Scientist: The target is a DUF3757 domain-containing protein from Pseudomonas: MFRWLGWGLLCSQLFIYVHAAPSSYFEIPDWSGDQESCPLPRDIKSAMGVFTAPAKSEGAEWVGVLLNGAMDAVTRFEKSYFVVTRQGVDKVGFINDCIYMTSGGRYLNMRLDLGGNYKQVMWVRSSLSWKESGDFSSSTVLECSDTYRDACSFYLR

The starting design is a 65-residue minibinder: SLTPEEMLEEVIKRWDKLSDMKKRIIRKIIKYHMGGNGINFTFKEIYDFLLNNPDVLRRVHSIAQ

This is the structural model for those sequences.
Amino acid sequence: MFRWLGWGLLCSQLFIYVHAAPSSYFEIPDWSGDQESCPLPRDIKSAMGVFTAPAKSEGAEWVGVLLNGAMDAVTRFEKSYFVVTRQGVDKVGFINDCIYMTSGGRYLNMRLDLGGNYKQVMWVRSSLSWKESGDFSSSTVLECSDTYRDACSFYLR
Amino acid sequence: SLTPEEMLEEVIKRWDKLSDMKKRIIRKIIKYHMGGNGINFTFKEIYDFLLNNPDVLRRVHSIAQ
Repeated sequence: MFRWLGWGLLCSQLFIYVHAAPSSYFEIPDWSGDQESCPLPRDIKSAMGVFTAPAKSEGAEWVGVLLNGAMDAVTRFEKSYFVVTRQGVDKVGFINDCIYMTSGGRYLNMRLDLGGNYKQVMWVRSSLSWKESGDFSSSTVLECSDTYRDACSFYLR
Repeated sequence: SLTPEEMLEEVIKRWDKLSDMKKRIIRKIIKYHMGGNGINFTFKEIYDFLLNNPDVLRRVHSIAQ
């Protein structure tokens, strides 16, 4: 499995889980799939350092964990990273995380749990919100820091 | 004072008595740190992961108390 993680991955061991994507995952129809976005801070609930929010996609859920954050609450959205695996007008890849600040002063990485739908295709369209990240030495990482509803959105099918 | 092996054995011993909420919390903690969207991990994979990641194991053990 390949997961292009934020700063924490750069300080540890890079391990990328790209399902060797079958060729069918790179064919995007002209119409969009379901739209997903980073959850709003107020929609994130927590218990025992586990943070959850419903995803729009059936069977999917946003999940984050802070091992020392049992008393933390999400206070604001910071940014999101999307890792591009195929360039084009629609950039195919995967959502790495949605990153938040907590009341305990910690960064929380929320990740999309697809609930066993490991063959889903994700992409972003050209938008003003997604831009090449200055935090990585790679043009294949996009970042989005706009805080309004659905600004940091992507599609999946 | 407990070794990772002893902590993990206590979690295993207590597992069937844990509330459903605690079981769900522990599963999410483990899955989040192991990664693998949509992948189920075997018992041996989880066991080895926790032994090699003592901060995660300590938190799981604490919840299982």

How does it sit?

Colleague: Its second helix lies across the target's strands, with I25, I29, Y32 and H33 covering a largely hydrophobic patch around target V50 and V65, and K28 and K31 forming salt bridges. The following loop and helix 4 add contacts. All structures and binding effects here are computed, and none has been checked by experiment.

Scientist: The first trial is G35->K, at a loop glycine with no stable target contact.

Colleague: Predicted binding is essentially unchanged, so the starting design remains the incumbent, the best so far. The lysine only grazes target R111.

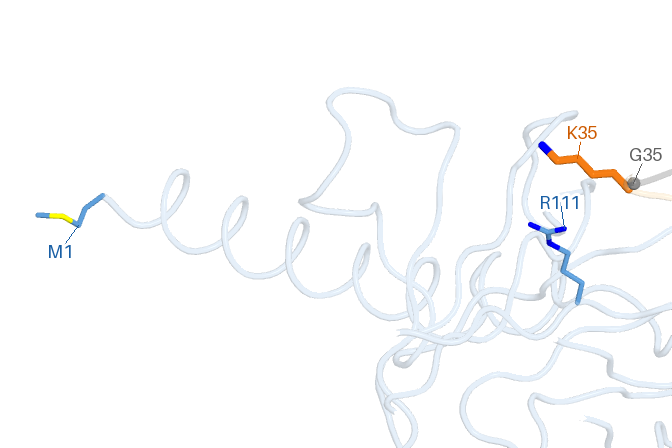
G35->K with target M1 and R111; close-ups show old side chains in gray, new ones in orange and target residues in blue. These views use one predicted model apiece and draw its polar contacts as dashes; the text counts only contacts that most of the models share.

Scientist: And G35->D, at the same glycine?

Colleague: That is predicted to diminish binding. Aspartate also just brushes target R111, forming no salt bridge despite the opposite charge. The contacts don't explain why it fares worse than lysine.

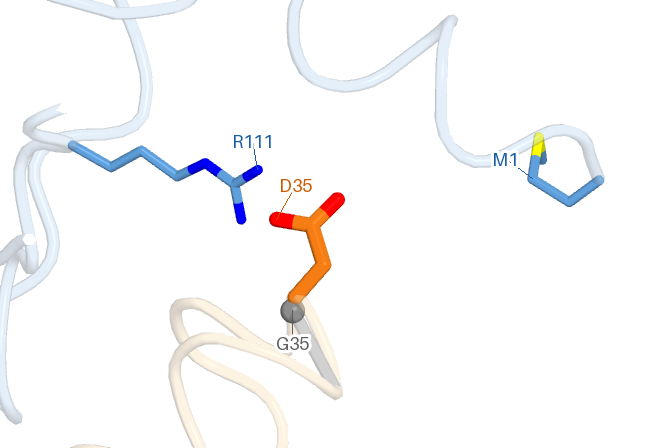
G35->D with target M1 and R111.

Scientist: Consider K28->L/K31->D in helix 2. K28 rests on target V50 and T52 and pairs with E61, while K31 pairs with target D113.

Colleague: The pair is predicted to diminish binding sharply, leaving no reliable pose. Removing both positive charges and putting an acid near target D113 plausibly contributes, but the two effects can't be separated.

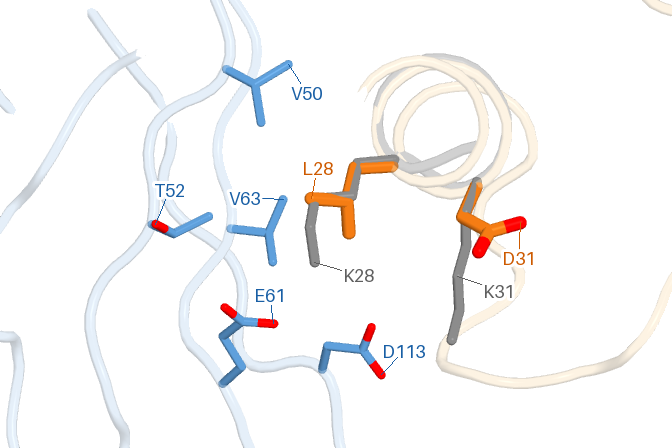
K28->L/K31->D with target V50, T52, E61 and D113.

Scientist: What about K28->R, keeping the charge that faces target E61?

Colleague: It is predicted to diminish binding. Arginine retains the salt bridge and the packing, but binder I25 loses target V50. Perhaps the bulkier tip disturbs the neighboring fit.

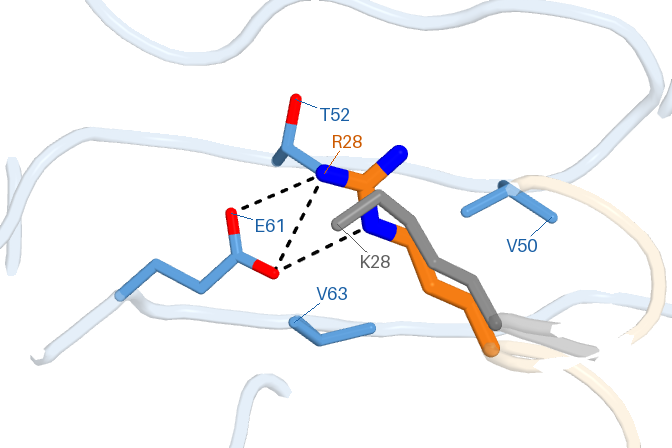
K28->R with target V50, T52 and E61.

Scientist: Next is Y32->F/D55->E. Y32 covers target V63, G64, V65 and R111, hydrogen-bonds to the N109 backbone, and bonds to R111 through its own backbone. D55, in helix 4, touches target L67.

Colleague: Together they are predicted to diminish binding greatly. The pose moves, F32 loses target N109 and V63, E55 hardly reaches target L67, and binder K22 leaves target M48. The missing hydroxyl is a suspect, though either substitution could be responsible.

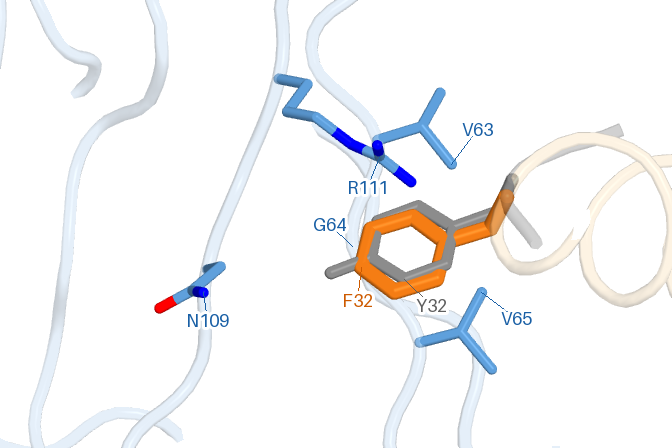
Y32->F with target V63, G64, V65, N109 and R111.

Scientist: How about K22->A/N37->P? K22, in helix 2, lies against target M48. In the loop, N37 touches target L114 and hydrogen-bonds to the backbones of L112 and L114.

Colleague: This trial is predicted to diminish binding steeply. A22 loses contact, and P37 still touches target L114 but has no hydrogen to donate. Binder I25 also loses target A47 and V50, although binder I63 gains M48. Both ends of helix 2 may be less well anchored.

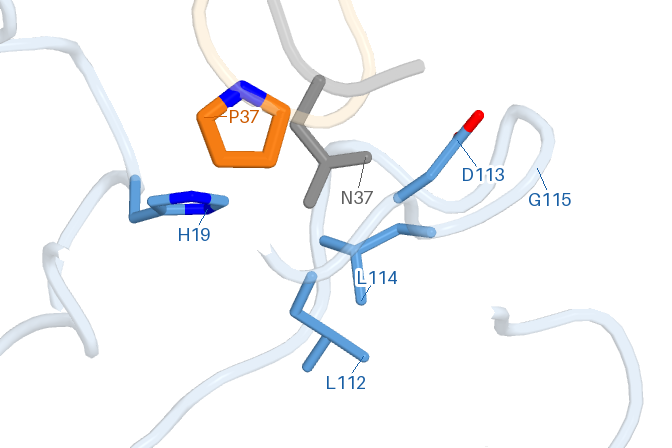
N37->P with target L112, D113 and L114.

Scientist: Take K31->L/R59->V. K31 pairs with target D113, and R59, in helix 4, touches target L67 and hydrogen-bonds to the M48 backbone.

Colleague: The combination is predicted to diminish binding severely. L31 has no lasting contact, V59 keeps only target L67, and binder N37 loses its bond to target L112. Binder I63 picks up target M48, but that packing apparently can't replace the polar links.

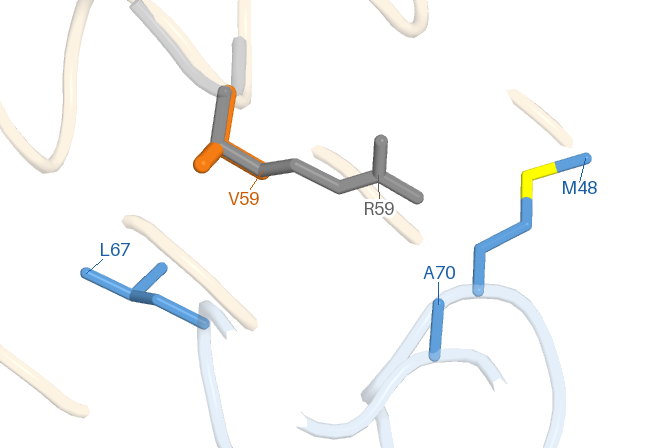
R59->V with target M48, L67 and A70.

Scientist: Then I29->F/G36->A? I29 sits on target V50 and V65, and loop residue G36 has no regular contact.

Colleague: These are predicted to diminish binding heavily, and no dependable pose emerges. The ring might crowd the valines, or alanine might restrict the loop; this trial can't say which.

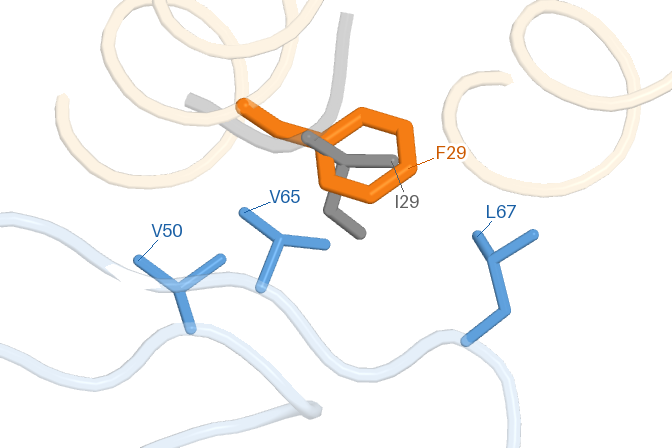
I29->F with target V50, V65 and L67.

Scientist: What does K31->G/Y32->E do, replacing the partner of target D113 and the ring over target V63 to V65?

Colleague: It is predicted to diminish binding drastically, again without a trustworthy pose. Glycine can't form the salt bridge and tends to loosen helices, while glutamate would bring charge onto a hydrophobic surface. Both could contribute.

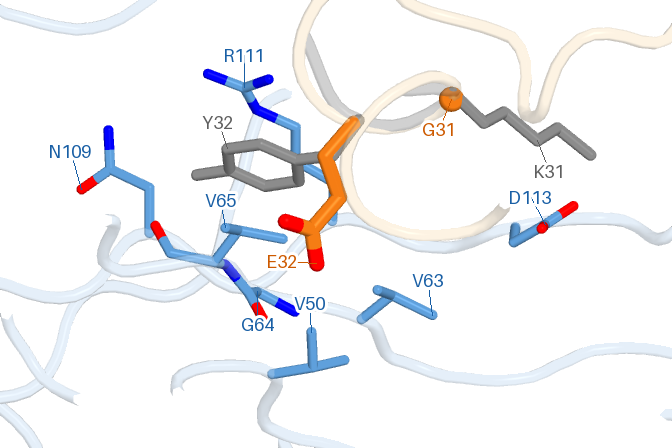
K31->G/Y32->E with target V63, V65, N109, R111 and D113.

Scientist: Now Y32->F/I39->L. Y32 has its packing and its bond to target N109, while loop residue I39 only skims target Y17.

Colleague: They are predicted to diminish binding greatly. F32 keeps all the packing and the bond to target R111 but loses N109. L39 makes no stable contact, and binder I63 gains target M48. Both phenylalanine variants lack the N109 bond, suggesting the hydroxyl matters, though neither isolates it.

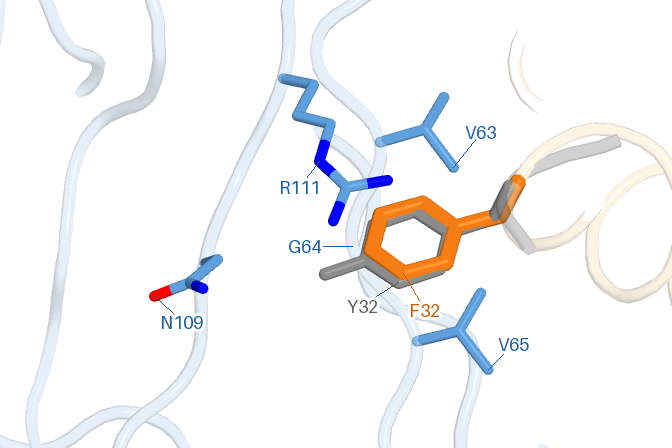
Y32->F with target V63, G64, V65, N109 and R111.

Scientist: And K28->L/I63->Q? K28 contacts target V50, T52 and E61, and I63, in helix 4, lightly touches target M48.

Colleague: That pair is predicted to diminish binding sharply. The binder repositions, with L28 on target V50 and V63 and Q63 bonded to the target M48 backbone. Binder R24 takes over target E61, and binder G38 bonds to target G116. However, binder H33 and D55 lose target L67, and N37 loses its bond to target L114. The new contacts seem a poor trade.

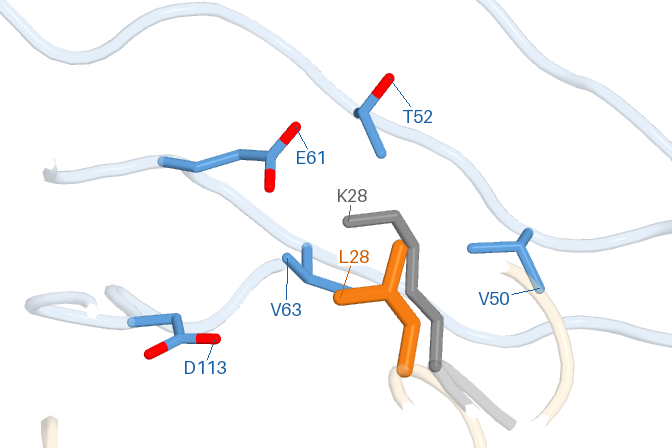
K28->L with target V50, T52, E61 and V63.

Scientist: Consider Y32->W/R59->Q, changing the ring that bonds to target N109 and the arginine that bonds to target M48.

Colleague: It is predicted to diminish binding, though less than the other Y32 variants so far. Tryptophan keeps the packing and bonds to the target V63 backbone instead of N109. Q59 retains only target L67, which binder H33 loses, while binder I63 gains target M48. A ring that donates a hydrogen bond may partly stand in for tyrosine, but the second substitution clouds this.

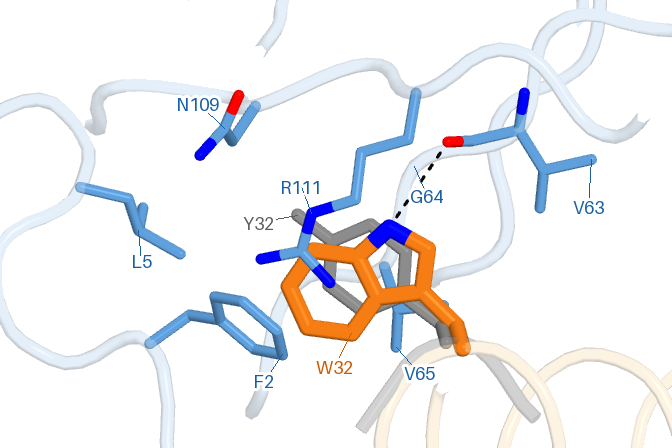
Y32->W with target V63, G64, V65, N109 and R111.

Scientist: What about K31->H alone, at the salt bridge to target D113?

Colleague: Histidine is predicted to diminish binding. It scarcely reaches target D113. Being shorter and mostly neutral, it probably can't replace lysine's charge pairing.

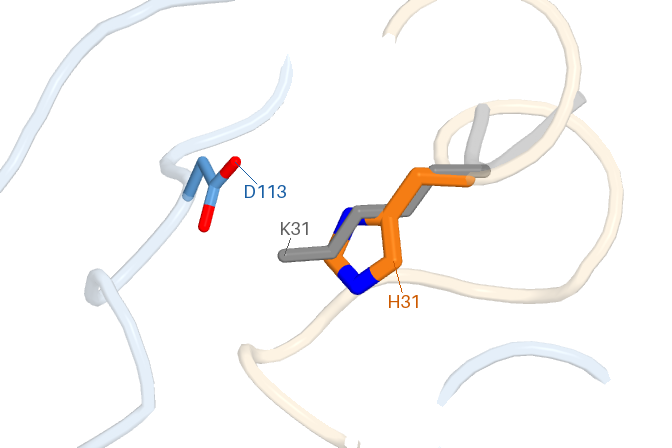
K31->H with target D113.

Scientist: And I29->F alone, where isoleucine rests on target V50 and V65?

Colleague: By itself it is predicted to diminish binding severely, with no credible pose. So the earlier loss doesn't require G36->A. The space over the valines is probably too tight for a ring.

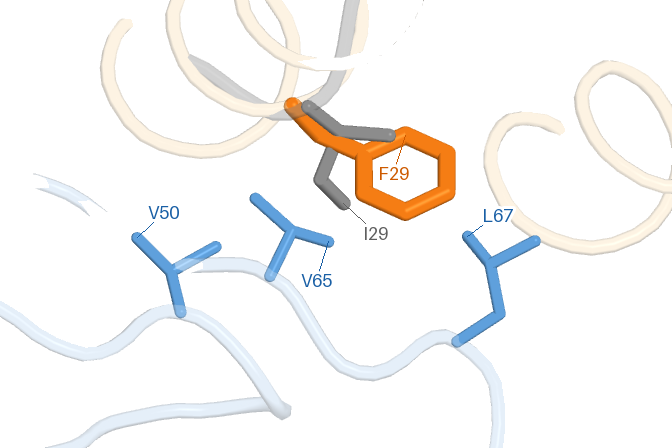
I29->F with target V50, V65 and L67.

Scientist: Next is K44->E, in helix 3, where lysine has no consistent target contact.

Colleague: This is predicted to boost binding, and it becomes the incumbent. Glutamate makes no stable contact either, and binder D55 loses target L67, so the contacts don't explain the gain. An effect on the binder's fold or overall charge is possible.

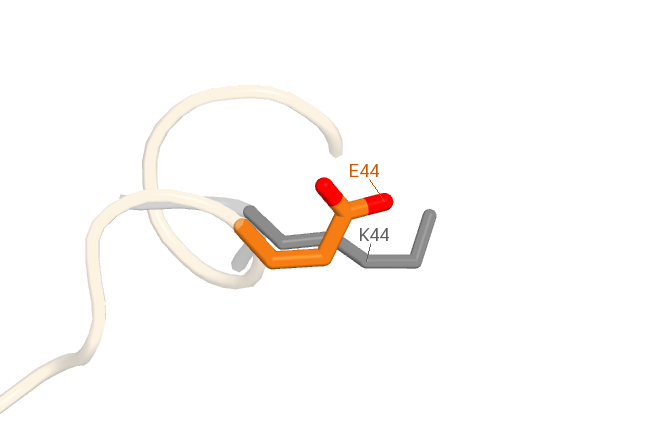
K44->E, with no target residue close enough to draw.

Scientist: On that background, what about M21->F/H33->F in helix 2? M21 only brushes target A47 and M48, and H33 lies on target V65 and L67.

Colleague: The pair is predicted to boost binding, and both join E44 in the new incumbent. F21 now packs against target A47 and M48, while F33 keeps V65 and L67. Nonpolar rings plausibly cover these hydrophobic spots better, though neither can be credited alone.

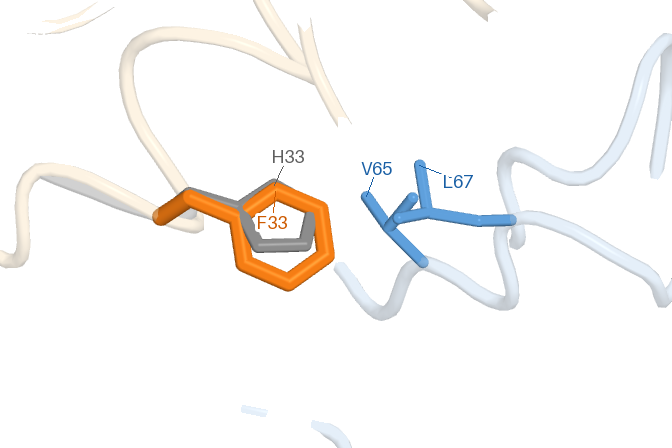
H33->F with target V65 and L67.

Scientist: And N52->Q, at a helix 3 position with no lasting target contact?

Colleague: Predicted binding stays about level, so the incumbent stands. The pose shifts, but glutamine finds no stable contact either.

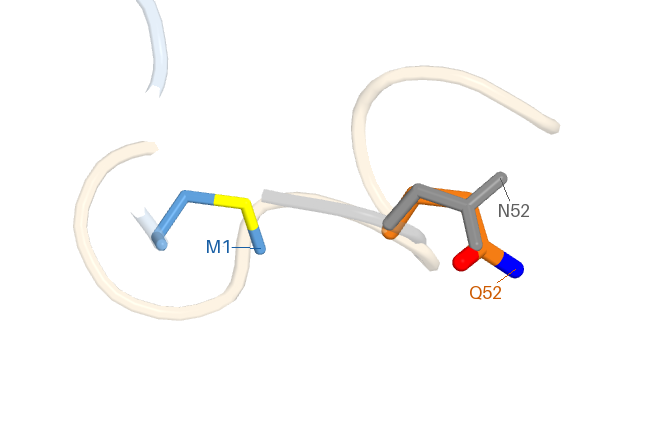
N52->Q with target M1.

Scientist: Which design is best overall?

Colleague: The one carrying M21->F/H33->F/K44->E, with a confidently modeled interface and better predicted binding than the start: SLTPEEMLEEVIKRWDKLSDFKKRIIRKIIKYFMGGNGINFTFEEIYDFLLNNPDVLRRVHSIAQ

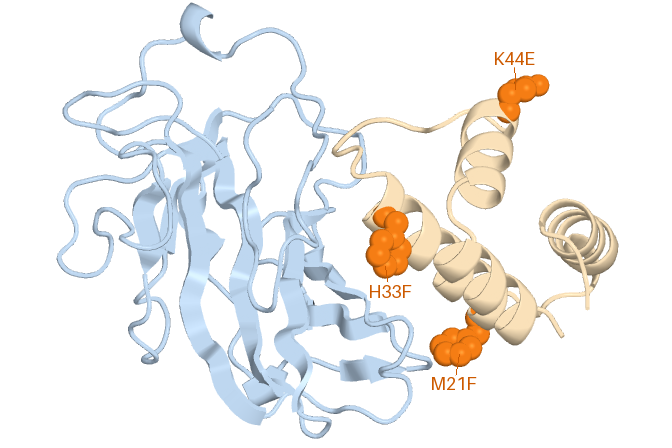
The final complex, target in pale blue and binder in pale orange, with side chains that differ from the start as orange spheres.

Scientist: What does this target want from a binder?

Colleague: The predictions favor a helix with a hydrophobic face and polar anchors. Binder I25 and I29 cover the patch around target V50, flanked by the jointly introduced F21 on target A47 and M48 and F33 on target V65 and L67. Tyrosine at 32 supplies both a ring and a bond to the target N109 backbone. Lysines at 28 and 31 pair with target E61 and D113. N37 and R59 bond to the target backbone, although the evidence for keeping them, as for Y32, comes from paired substitutions. Away from the interface, glutamate is favored over lysine at 44.

The predictions argue against phenylalanine at 29, arginine at 28, histidine at 31, aspartate at 35, and trading polar anchors for hydrophobic side chains.